Researcher: The target is a RecX family transcriptional regulator from an Alphaproteobacteria bacterium.

Target sequence: MGQSKHKEEQTPVNRQRRESRKSETGKKRLPRRITESYLHNSGLFYLQRFSASKAHFKRVMMRKVKRSCAAHTDQDFETCRALVEKLAERFEGSGLLNDALFARGLALSLRRQGRSRKAIFAKMTERGLKAEQIEVALERLSEEYGTDDREEEREAALRFARKRRLGPYRRGGAGASDPSVLKKELGAFARAGFSYETARGILLAENDEDALF

Starting minibinder: QYSLFVNIIIQLIEVLMEMKSMAESGDHNGDEWEKLEERVKDLLDFLARMASGDDDDDDDDDDR

Co-folded model of the target and the binder:
């Protein structure tokens, strides 16, 4: 059985690259088996590139577990899931995962982009934050900046309108709109998550001052 | 890339400074000290794993 040293190098230096994991099927790479070491290294690699909530991080790791268990049916799924739970707890305890800091940073970034409260909530939920975590993060930002929800929402809607050249920022001037243009612009605000009242107030304004009403 | 490394270094410095203060006060025995020791151990292990040149898992880049 004298295998040459071309044995998919378990040697650490050589990646053996992704190719070694394509062995039998000839398809894309076969998923790796789940070990504690593999999950730790994969988790660190992920966090070098991205921030995450604890829940989102676990989902990312669980996708790897599900693929691995589907490919290696002798692996006990629950045992692998427990390793992910343990990893997430370890990363949280060490400070590599911190939901409050993640939530604050994401909420601030989205607000600066001019996102509606609905859009912010949807995005933060997608990133694994629960409603109460999102509400706490938004409330803390409002307190820090001395603003309230209505004020913030109007500012976001104005940024949206300015960016998309809607209402008072339309070519051809504010107030000179035909009904089909208004309907289209209301649809744009609705898709961005703004209320009809907020959108209508901005789109029918003659200028910025009126839109701030 | 280096933002995680720097973050770990900063956290390690903070933990070690807290442990130094506790040791100077004679508080280096007990549950709180043991928790800080465990955190130091974890942070050092993470650094070692990052420094080892371990094979990064790129076979599935759909990470977000």

Modeller: All structures and binding outcomes here are computed predictions, not measurements.

Researcher: What do Phe46Asp, in the binder's second helix, and Asp55Gly, in its acidic tail, do?

Modeller: Together they are predicted to boost binding, and both carry forward. Phe46 lies against the target's Leu44, Arg90, Phe91, Ser94 and Leu96. Asp46 keeps Leu44, hydrogen-bonds to target His40 and forms a salt bridge with Arg90, suggesting that a carboxylate suits this patch's polar edge. Position 55 only grazes the target either way.

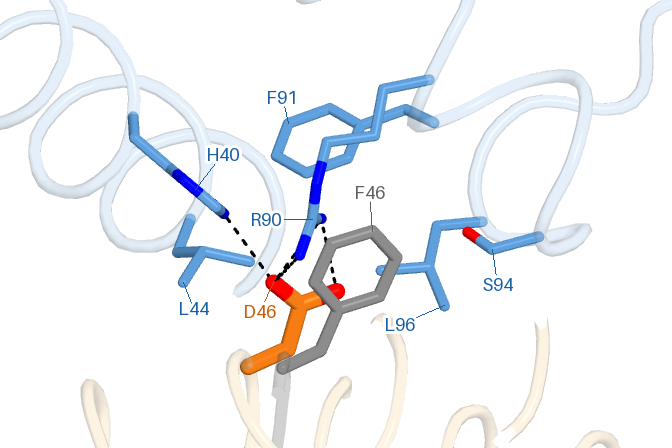
Phe46Asp, with the old side chain gray, the new one orange, and target residues including His40, Leu44 and Arg90 blue. The close-ups each come from a single predicted structure, whose polar contacts are dashed; the text counts only contacts that most of the models share.

Researcher: What about Asp58Glu and Asp63Arg in the tail?

Modeller: Predicted affinity is essentially unchanged, so neither is kept. Either acid at 58 merely brushes target Arg29. Position 63 retains its backbone hydrogen bond to target Arg63, and the new arginine adds packing but brings like charges together.

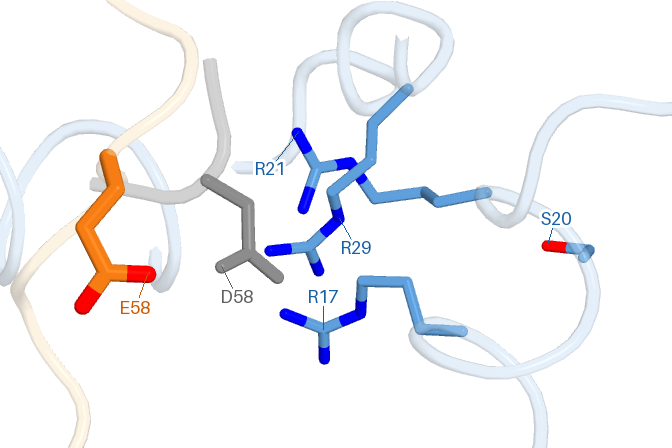
Asp58Glu, with target Arg17, Ser20, Arg21 and Arg29.

Researcher: And Asp45Tyr in the second helix, with Asp59Glu in the tail?

Modeller: This mutant is inferior by the score to the best design so far and is dropped. Tyr45 trades a salt bridge with target Arg90 for contact with His40, while Glu59 loses a hydrogen bond to target Tyr38. Either lost polar interaction could be responsible.

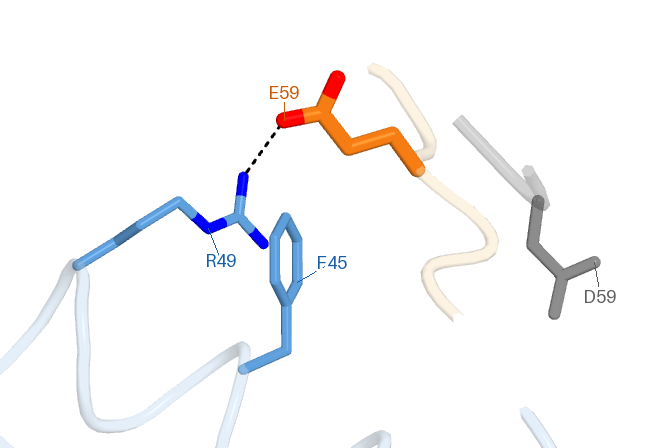
Asp59Glu, with the old binder overlaid on the new pose beside target Phe45 and Arg49.

Researcher: How do Arg39Tyr and Asp46Lys, both in the second helix, fare?

Modeller: Predicted affinity decreases sharply, and both are discarded. The mutant cannot be placed reliably, so its contacts are unknown. Arg39 normally hydrogen-bonds to the backbone of target Ser94, and lysine at 46 would put a positive charge near target Arg90, plausibly turning attraction into repulsion.

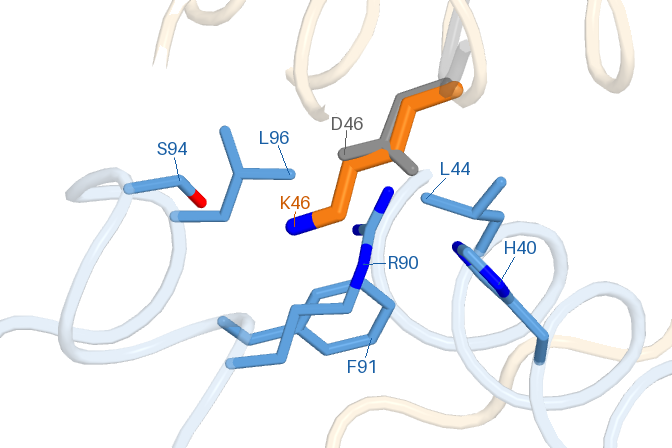
Asp46Lys laid onto the earlier pose, with target His40, Leu44 and Arg90.

Researcher: Suppose that helix takes Asp46Gln and Arg49Gln?

Modeller: They are predicted to diminish binding greatly, and neither stays. Binder Arg49 hydrogen-bonds to the target's Ser37, His40 and Asn41, while Asp46 pairs with Arg90. No dependable arrangement emerges for the mutant, but neutral glutamines cannot form salt bridges and probably fail to reproduce this network.

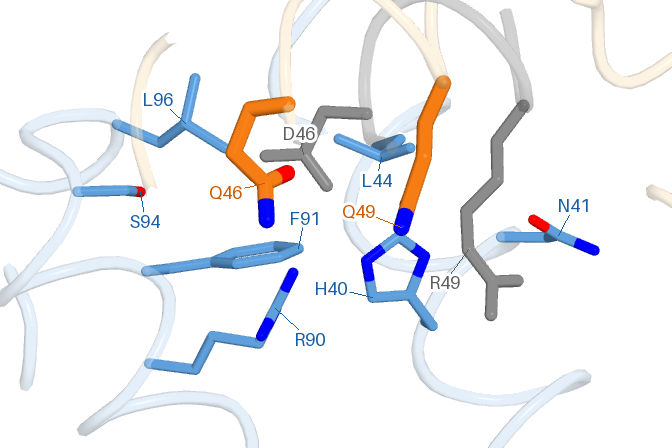
Asp46Gln and Arg49Gln, with target His40, Asn41, Leu44 and Arg90.

Researcher: What about Leu4Thr in the first helix and Arg64Met at the tail's tip?

Modeller: The pair is far inferior by the score and is rejected. Leu4 nestles among the target's Leu44, Leu47, Gln48 and Leu96, a largely hydrophobic patch that may suit small, polar threonine poorly. Binder Arg64 touches target Phe50. With the mutant's placement uncertain, the two effects cannot be separated.

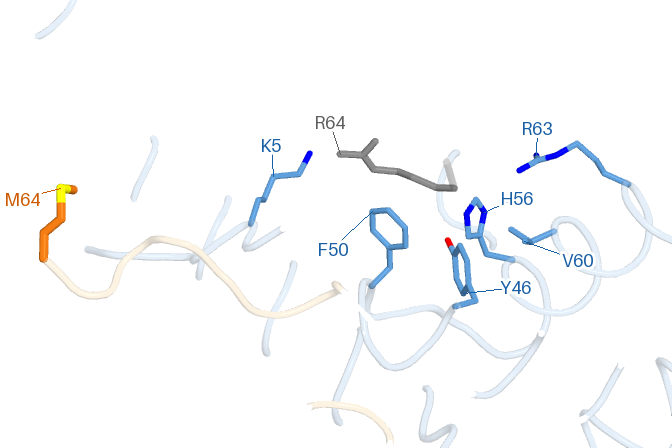
Arg64Met laid onto the earlier pose, with target Phe50, His56 and Arg63.

Researcher: And Leu4Val, with Asp62Pro in the tail?

Modeller: Predicted affinity decreases, so the best design so far stands. Valine still reaches target Leu47, Gln48 and Leu96 but misses Leu44, and binder Leu43 and Met50 lose contacts too. Position 62 has no stable contact either way. Leucine's extra reach may matter, though proline could also constrain the tail.

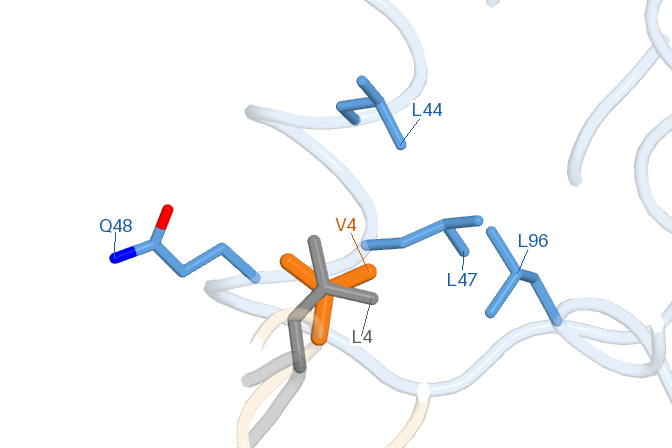
Leu4Val, with target Leu44, Leu47, Gln48 and Leu96.

Researcher: What happens with Asn7Asp in the first helix and Leu43Gln in the second?

Modeller: They are predicted to diminish binding severely and are left behind. Asn7 skims target Gly95 and Leu96, and Leu43 rests against Ser94 and Leu96. The mutant has no trustworthy pose, so it is only an inference that added charge and polarity suit this surface badly.

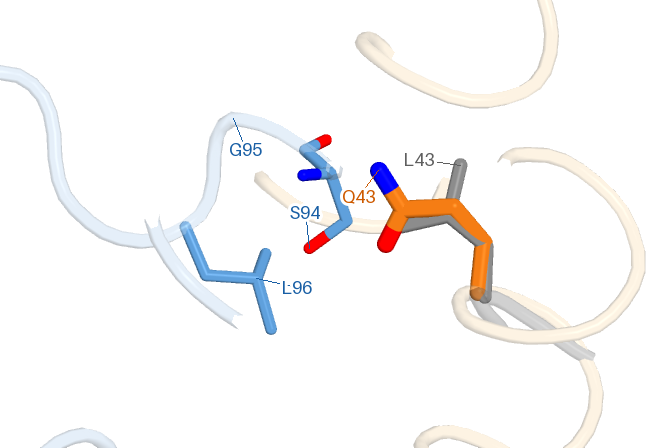
Leu43Gln laid onto the earlier pose, with target Ser94, Gly95 and Leu96.

Researcher: How about Asp56Tyr and Asp63Leu in the tail?

Modeller: The mutant is about level by the score and is not adopted. Asp56 hardly meets the target, whereas Tyr56 leans on its Phe45. Leu63 exchanges a backbone hydrogen bond to target Arg63 for packing against Tyr46 and Val60. These new contacts bring no evident advantage.

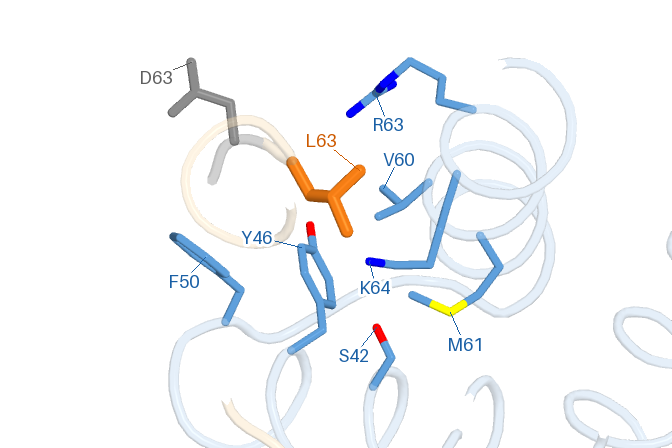
Asp63Leu, with target Tyr46, Val60 and Arg63.

Researcher: And Arg49Trp in the second helix, with Asp54Ala in the tail?

Modeller: Predicted affinity decreases, and neither is retained. Tryptophan touches target Leu44 and Gln48 and keeps the hydrogen bond to Asn41, but loses those to Ser37 and His40. Ala54 gives up contact with Asn41, and binder Asp45 loses its bridge to Arg90. An indole probably cannot replace arginine's branching hydrogen bonds.

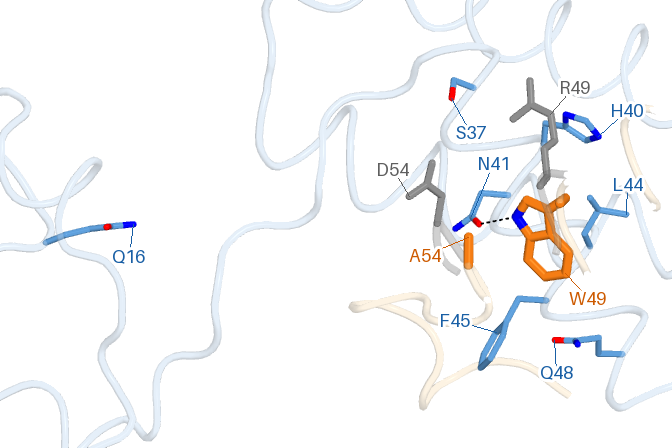
Arg49Trp and Asp54Ala, with target Ser37, His40, Asn41, Leu44 and Gln48.

Researcher: What do Asp54Val and Arg64Pro do in the tail?

Modeller: Predicted affinity increases, making this the best design so far. Val54 keeps contact with target Asn41 and adds Phe45, a natural partner for a hydrophobic side chain. Pro64 stays against target Phe50 while removing a positive charge near Arg127. Either replacement could contribute.

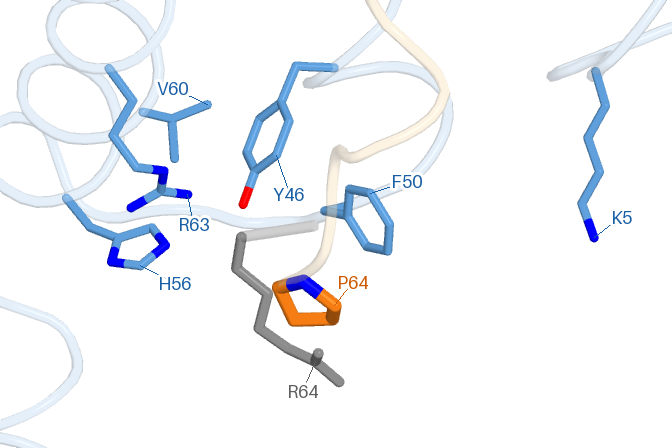
Arg64Pro, with target Phe50, His56 and Arg63.

Researcher: What about Met50Lys in the second helix and Asp60His in the tail?

Modeller: By the score this mutant is far inferior, and it is set aside. Met50 lies against target Gln48, whereas Asp60 has no lasting partner. The new contacts cannot be trusted, but a charge in methionine's place seems the likelier problem.

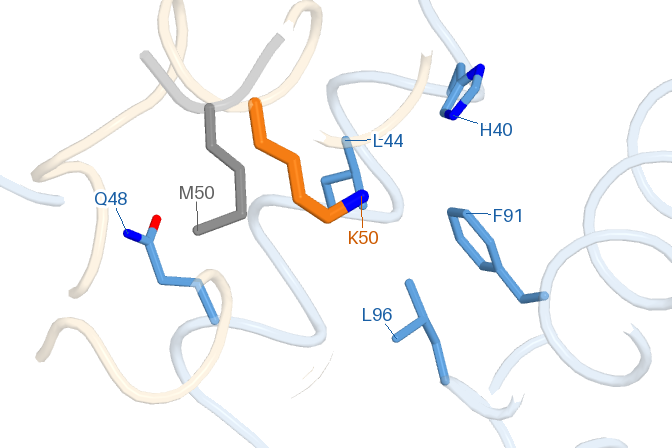
Met50Lys laid onto the earlier pose, with target Leu44 and Gln48.

Researcher: And Asn7Arg with Gln11Leu, both in the first helix?

Modeller: This mutant is superior by the score, and both replacements carry forward. Where asparagine scarcely reaches the target, the longer Arg7 hydrogen-bonds to the backbone of Leu96. Leu11 covers target Gly95, as glutamine does. The added bond may explain the gain, but neither replacement appears alone.

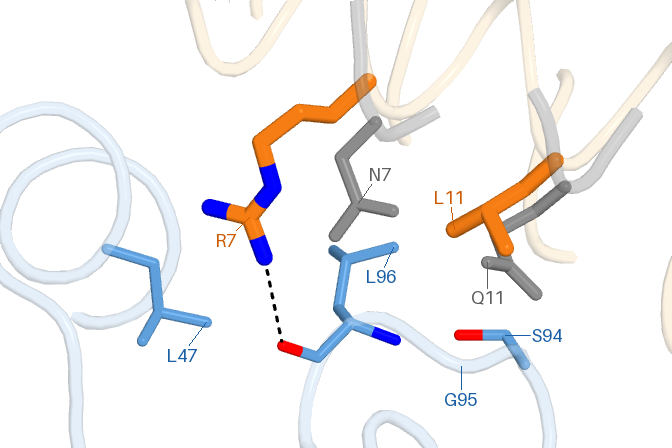
Gln11Leu and Asn7Arg, with target Leu47, Ser94, Gly95 and Leu96.

Researcher: How do Tyr2Ser, near the binder's start, and Asp63Glu in the tail fare?

Modeller: Predicted affinity holds roughly steady, so neither is taken up. Position 2 makes no persistent contact in either form. Position 63 hydrogen-bonds to target Tyr46 through its own backbone, which either acid can do.

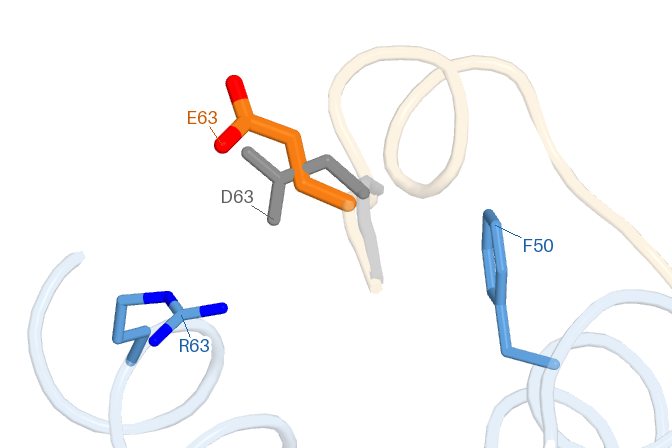
Asp63Glu, with target Phe50 and Arg63.

Researcher: And Asp58Pro with Asp62Pro in the tail?

Modeller: They are predicted to diminish binding and are not kept. Pro58 loses packing against target Pro31 and Arg32 and a hydrogen bond to the latter's backbone. Pro62 still touches target Tyr46 but forfeits salt bridges with the target's Arg49 and Lys64. The binder also shifts, so both lost charge and a stiffer tail may matter.

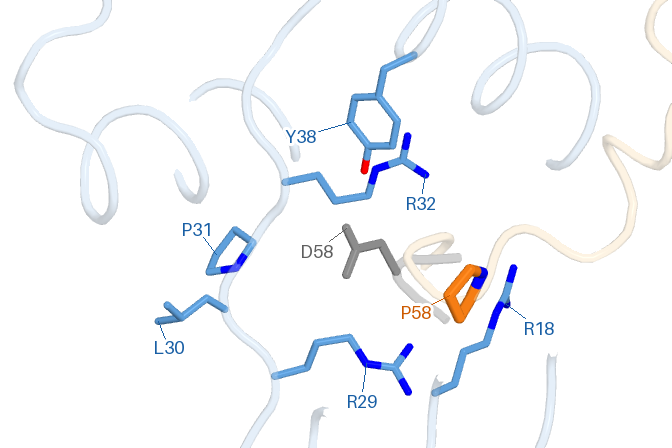
Asp58Pro, with target Arg29, Pro31 and Arg32.

Researcher: Which design is best overall?

Modeller: The one combining Asn7Arg, Gln11Leu, Phe46Asp, Asp54Val, Asp55Gly and Arg64Pro. It is far superior to the start by the score, and its interface is predicted with confidence.

Final sequence: QYSLFVRIIILLIEVLMEMKSMAESGDHNGDEWEKLEERVKDLLDDLARMASGVGDDDDDDDDP

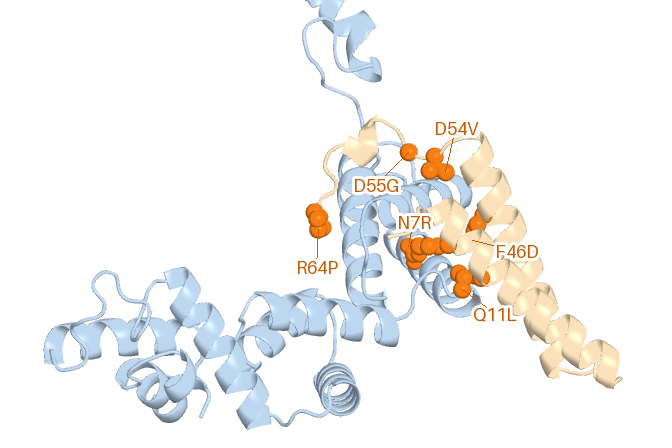
The final complex, with the target pale blue, the binder pale orange, and side chains that differ from the start as orange spheres.

Researcher: What does this target want from a binder?

Modeller: The replacements come in pairs, so single-position preferences are inferences. In the binder's second helix, the predictions favor aspartates at 42, 45 and 46 around target Arg90, arginine at 49 for Ser37, His40 and Asn41, and arginine at 39 for the backbone near Ser94. In the first, they favor leucine at 4 against the target's leucine patch, arginine at 7 reaching Leu96's backbone, and leucine at 11 over Gly95. Binder Leu43, Met50 and Val54 supply further nonpolar packing.

In the tail, the predictions favor acids at 58, 59 and 62 near the target's basic residues, and tolerate varied side chains at 63. They disfavor smaller residues at 4, polar or charged ones at 43 and 50, lysine or glutamine at 46, loss of arginine at 49, and prolines at 58 and 62.